# Mutating a nanobody against a Niabella glycoside hydrolase

The target is a glycoside hydrolase from Niabella, possibly a single domain of the enzyme. The nanobody's site lies mostly on beta strands and mixes hydrophobic side chains with charged ones.

Target sequence: MTGANGIATQGKIFLVASGNYNDRSSSDSAFVYSHDQGKTWRLPVTMPAGYRSAVCFTGKNKAVTCGIAGIDISKDGGVNWKKISEEGFNTCAYNKADNSVYFVGNNGRVGKLLLR

Starting nanobody: QVQLVESGGGSVQAGGSLRLSCVASGDTDFIFAIGWFRQAPGKEREGVAALDFDGGKTYYADSVKGRFTVSLDNAKNTVYLQMNSLKPEDTALYYCAAQILGVGGPYNEKDYQYWGQGTQVTVSA

Residues are numbered sequentially along each chain, not by an antibody scheme. All structures and binding effects here are computed, and only experiments could confirm them. Each candidate carries one mutation and is compared with the incumbent, the best design so far.

1. In CDR1, the binder's Phe30 rests against target Ile73, Ile84 and Leu113. What happens on changing phenylalanine 30 to aspartate? Prediction: The effect is computed to be unfavorable, and the starting design remains the incumbent. Asp30 only grazes target Lys82 and Arg116. A small, charged side chain is probably a poor partner for the hydrophobic patch that the ring covers.

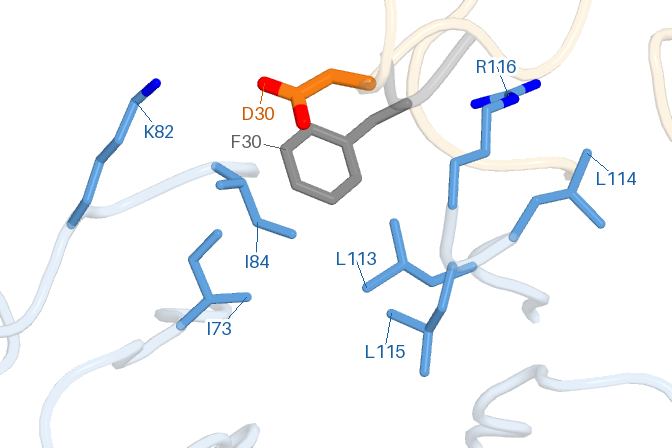
Phenylalanine 30 (gray) to aspartate (orange), with target residues including Ile73, Lys82, Ile84, Leu113 and Arg116 in blue. Throughout, dashed lines are the polar contacts of just the one model drawn; the text goes by what most predictions agree on, which may be fewer bonds.

2. Its neighbor Ile31 makes a backbone hydrogen bond with target Arg116. How does isoleucine 31 to asparagine fare? Prediction: Predicted affinity decreases sharply, and the candidate cannot be placed reliably on the target. A backbone bond does not require isoleucine, so that contact leaves the loss unexplained. The side chain may help shape CDR1.

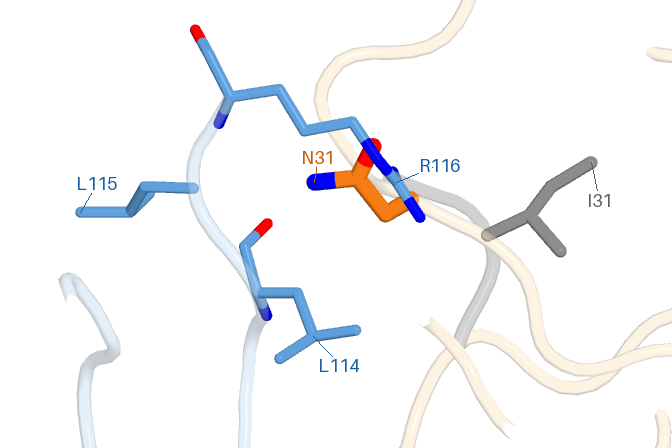
Isoleucine 31 to asparagine, laid onto the earlier design's pose beside target Leu114, Leu115 and Arg116.

3. Asp54 in CDR2 forms a salt bridge with target Lys112 and touches target Leu114. What follows from aspartate 54 to lysine? Prediction: The predicted effect is strongly negative, with no dependable binding arrangement. Reversing the charge likely turns attraction to Lys112 into repulsion.

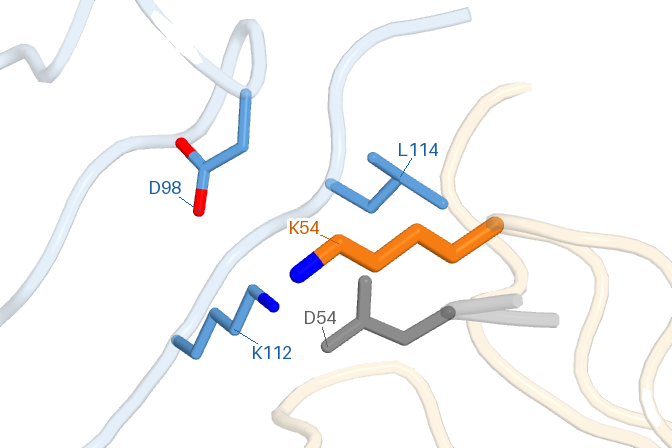
Aspartate 54 to lysine, with target Asp98, Lys112 and Leu114.

4. Phe32 in CDR1 lies against target Lys112 and Leu114. What does phenylalanine 32 to valine do? Prediction: The mutation is computed to be highly unfavorable, and the nanobody's position becomes uncertain. Valine is hydrophobic, but may be too short to cover the same surface.

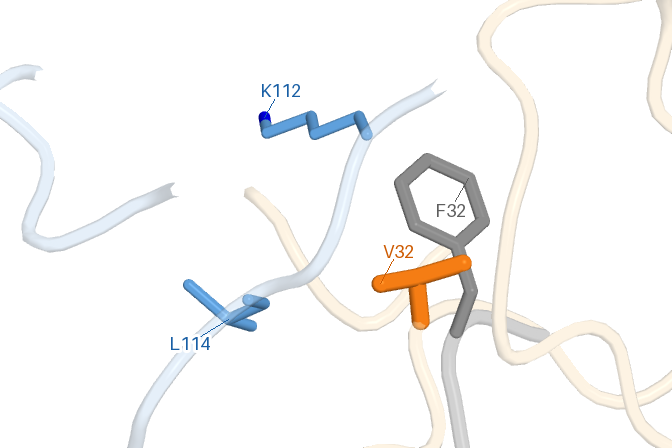
Phenylalanine 32 to valine, with target Lys112 and Leu114.

5. At that same contact with target Lys112 and Leu114, what about phenylalanine 32 to tyrosine? Prediction: Predicted affinity is about the same, so the incumbent stays. Tyr32 keeps both contacts, suggesting that the ring does the work and the added hydroxyl is merely tolerated.

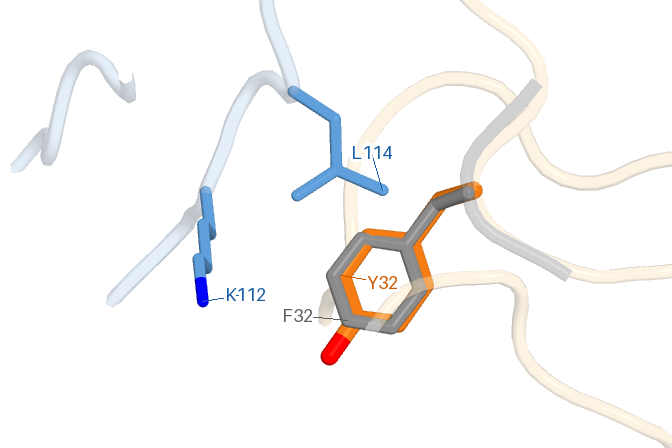
Phenylalanine 32 to tyrosine, with target Lys112 and Leu114.

6. How does phenylalanine 32 to proline, again replacing the ring beside target Lys112 and Leu114, compare? Prediction: Modelled affinity decreases steeply, and no trustworthy pose emerges. Proline lacks an aromatic face and restricts the backbone, either of which could be responsible.

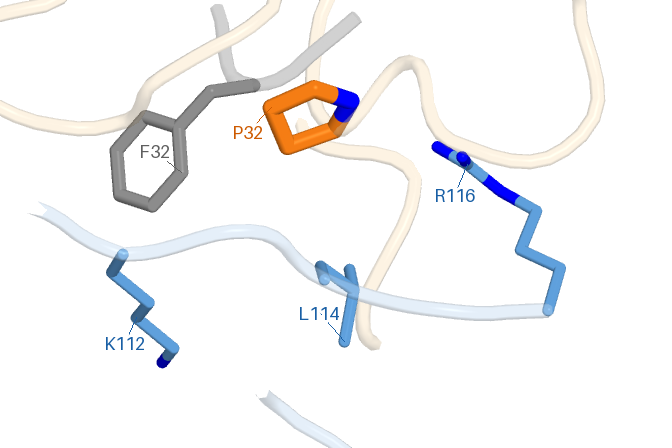
Phenylalanine 32 to proline, with target Lys112, Leu114 and Arg116.

7. Leu101 in CDR3 sits among target Ile71, Glu87, Phe89, Phe103 and Leu113. What comes of leucine 101 to isoleucine? Prediction: The predicted effect is positive, and this candidate becomes the incumbent. Ile101 keeps those partners and adds target Ser85 and Gly111. Elsewhere, binder Val103 meets target Phe89, while binder Asp111 approaches the like-charged target Glu87. Branching nearer the backbone seems to fit this largely hydrophobic pocket well enough to outweigh any repulsion.

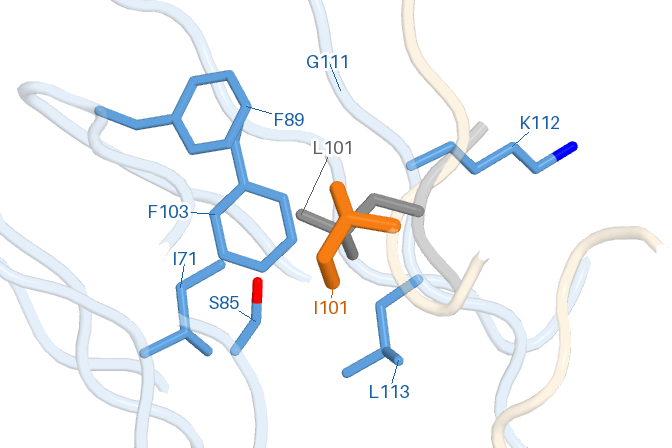
Leucine 101 to isoleucine, with target residues including Ile71, Ser85, Phe89, Phe103, Gly111 and Leu113.

8. Gly102 in CDR3 is hydrogen bonded, backbone to backbone, with target Lys112. What is the effect of glycine 102 to leucine? Prediction: It is computed to be very unfavorable. Leu102 retains the bond and adds packing against Lys112, and binder Asp111 moves away from target Glu87. These contacts do not explain the loss. The loop may need glycine's small size or backbone freedom.

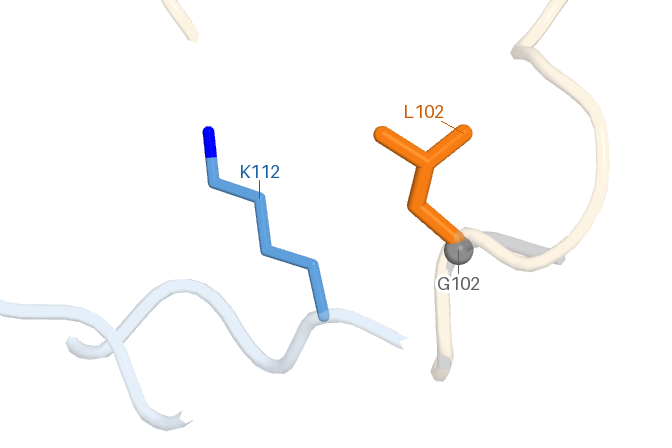
Glycine 102 to leucine, with target Lys112.

9. Phe53 in CDR2 leans on target Arg116. How does phenylalanine 53 to tyrosine fare? Prediction: The predicted effect is roughly neutral, and Phe53 is kept. Tyr53 only brushes target Leu114 and Arg116, which suggests that close packing here contributes little.

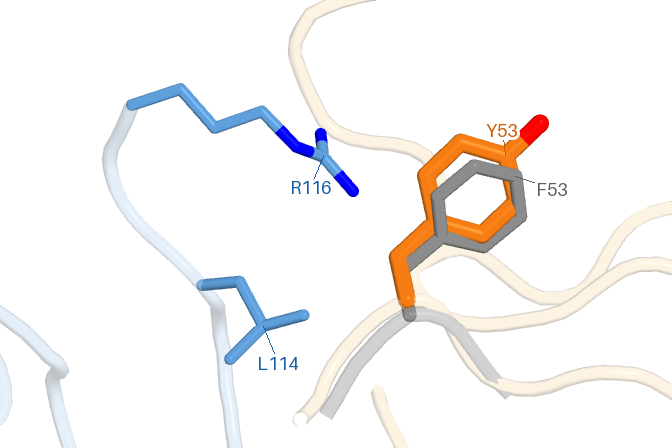
Phenylalanine 53 to tyrosine, with target Leu114 and Arg116.

10. Binder Asp54 still pairs with target Lys112 and touches Leu114. What does aspartate 54 to tyrosine bring? Prediction: Computed affinity decreases greatly. Tyr54 forms hydrogen bonds with target Asp98 and Lys112 and lies against both, as well as Leu114. However, the salt bridge is gone, and binder Phe32 loses target Leu114. Together with the lysine result, this points to a need for negative charge.

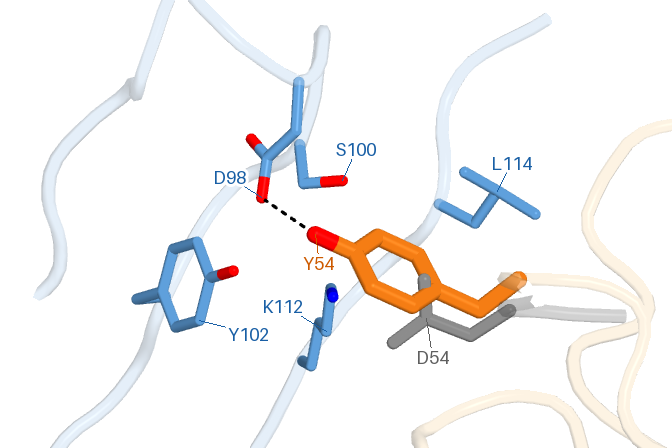
Aspartate 54 to tyrosine, with target residues including Asp98, Lys112 and Leu114.

11. In the incumbent, Phe30 contacts target Ile73 and Leu113. What happens with phenylalanine 30 to isoleucine? Prediction: Expected affinity hardly moves, and the mutation is not carried forward. Ile30 settles against target Ile84 instead, and binder Val103 loses target Phe89. Given the aspartate result, hydrophobic character appears to matter more here than a ring.

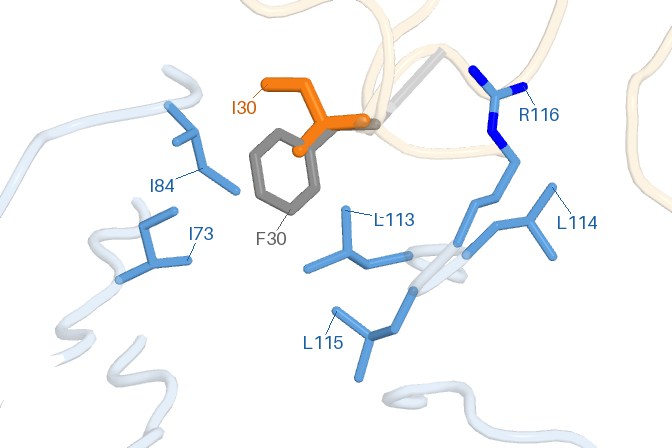
Phenylalanine 30 to isoleucine, with target residues including Ile73, Ile84 and Leu113.

12. The binder's Tyr114, in CDR3, makes only glancing contact with target Ile84. What follows from tyrosine 114 to asparagine? Prediction: The mutation is computed to be about neutral, and the incumbent stands. Asn114 has no consistent target partner, so this position is probably peripheral.

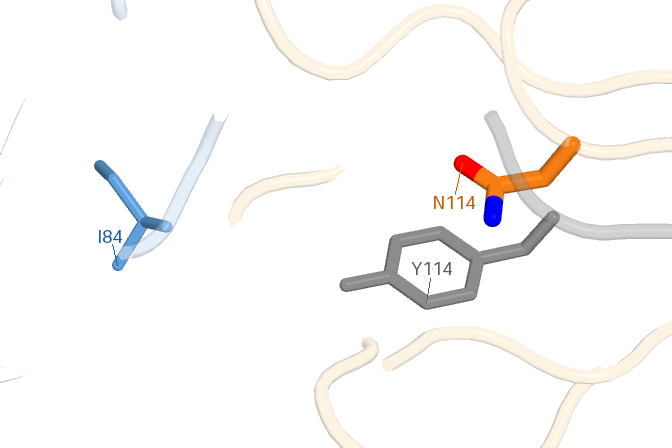
Binder tyrosine 114 to asparagine, with target Ile84.

13. Binder Val103 in CDR3 touches target Phe89. How does valine 103 to leucine compare? Prediction: Predicted affinity increases, giving a new incumbent with both Ile101 and Leu103. The leucine lies against target Arg109 instead, binder Gln113 gains contact with target Glu87, and binder Asp111 is no longer near that glutamate. Reaching the arginine's hydrocarbon stretch may help, as may the eased repulsion, but their contributions cannot be separated.

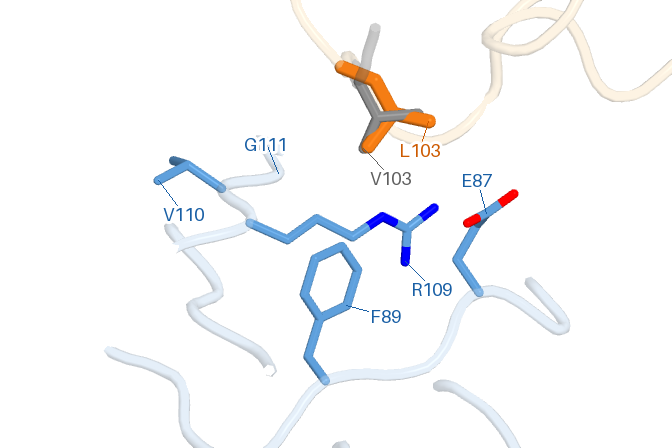
Binder valine 103 to leucine, with target residues including Glu87, Phe89 and Arg109.

14. Binder Gly102 keeps its backbone bond to target Lys112 in this incumbent. What does glycine 102 to threonine do? Prediction: A large negative effect is predicted. Thr102 preserves the bond and presses against Lys112, while binder Phe32 loses contact with that lysine. Even a modest side chain may crowd this spot or strain the loop.

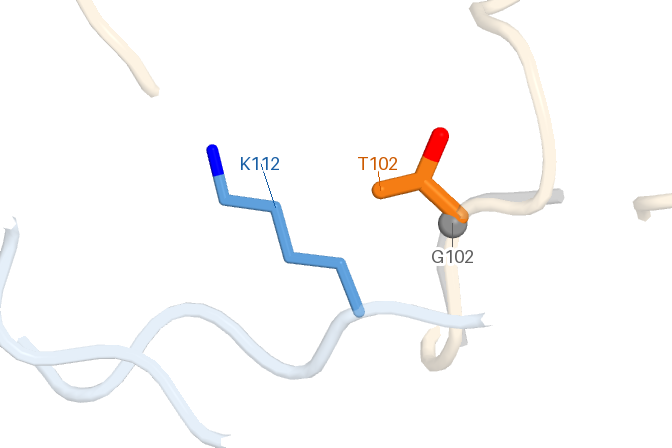
Glycine 102 to threonine, with target Lys112.

15. Binder Phe32 spans target Lys112 and Leu114. What comes of phenylalanine 32 to tryptophan? Prediction: Modelled affinity decreases. Trp32 holds Leu114 but not Lys112. Binder Asp54 and Leu103 gain packing against target Lys112 and Phe89 respectively, while binder Ile101 loses target Phe103 and binder Gln113 loses target Glu87. The larger ring seems to shift the fit across the interface.

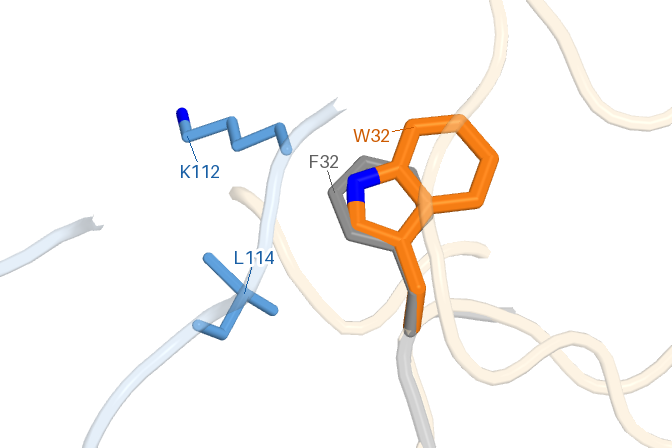
Phenylalanine 32 to tryptophan, with target Lys112 and Leu114.

16. Starting again from the ring on target Lys112 and Leu114, how does phenylalanine 32 to glutamine fare? Prediction: The computed effect is strongly unfavorable. Gln32 contacts target Leu113 and Leu114 and forms a hydrogen bond to the latter's backbone. That bond apparently cannot replace a flat, nonpolar face against Lys112.

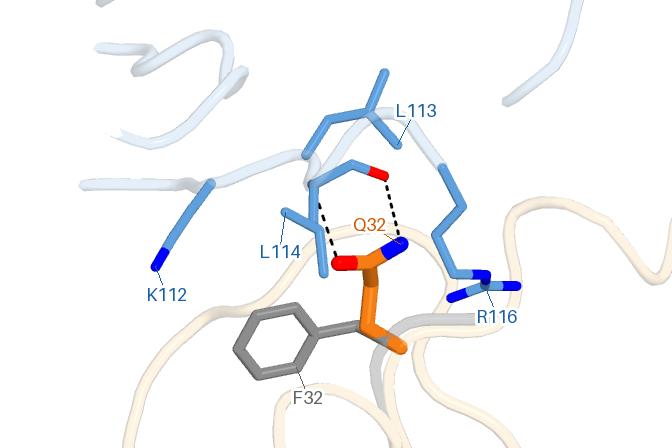
Phenylalanine 32 to glutamine, with target Lys112, Leu113, Leu114 and Arg116.

17. Binder Gly102, bonded to the backbone of target Lys112, now has Leu103 beside it. What does glycine 102 to leucine do in this setting? Prediction: Predicted affinity again decreases sharply, and the incumbent stays. Leu102 keeps the bond and rests on Lys112, which binder Phe32 no longer touches. Candidate 8 suffers without losing that Phe32 contact, so a need for glycine's size or flexibility is the likelier common cause.

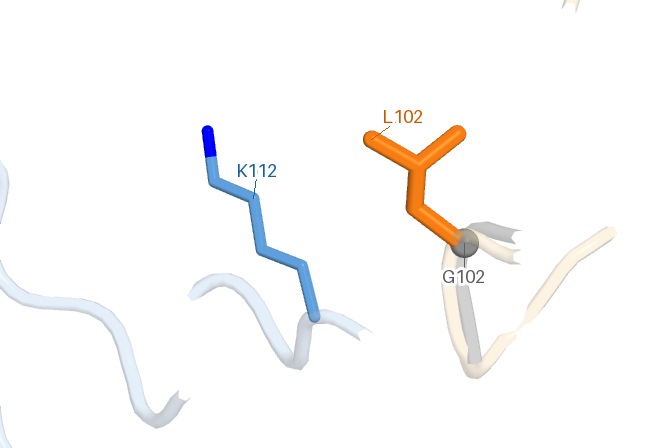
Glycine 102 to leucine, with target Lys112.

The best design overall is candidate 13, which combines leucine 101 to isoleucine with valine 103 to leucine. Its predicted binding is far more favorable than the starting design's, and its interface is modelled with confidence.

Final nanobody: QVQLVESGGGSVQAGGSLRLSCVASGDTDFIFAIGWFRQAPGKEREGVAALDFDGGKTYYADSVKGRFTVSLDNAKNTVYLQMNSLKPEDTALYYCAAQIIGLGGPYNEKDYQYWGQGTQVTVSA

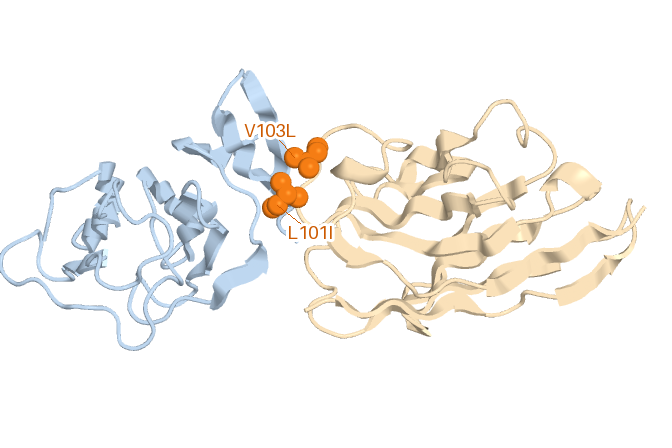
The final complex, with the target pale blue, the binder pale orange and side chains that differ from the start as orange spheres.

## What this target wants from a binder

In CDR3, the predictions favor isoleucine at 101, in the pocket lined by target Ile71, Phe89, Phe103 and Leu113, and leucine at 103 against target Arg109. Between them they favor glycine, whose backbone bonds to that of target Lys112.

Around target Lys112 and Leu114, they favor a negatively charged aspartate at binder position 54 and phenylalanine or tyrosine at 32. Position 30 suits a hydrophobic side chain, and isoleucine is preferred to asparagine at 31. Binder positions 53 and 114 each tolerate the one substitution tried, while the salt bridge from binder Asp27 to target Lys82 is untested.

The predictions argue against aspartate at 30, removing the negative charge at 54, a nonaromatic or oversized residue at 32, and adding a side chain at 102, even when the replacement makes new contacts.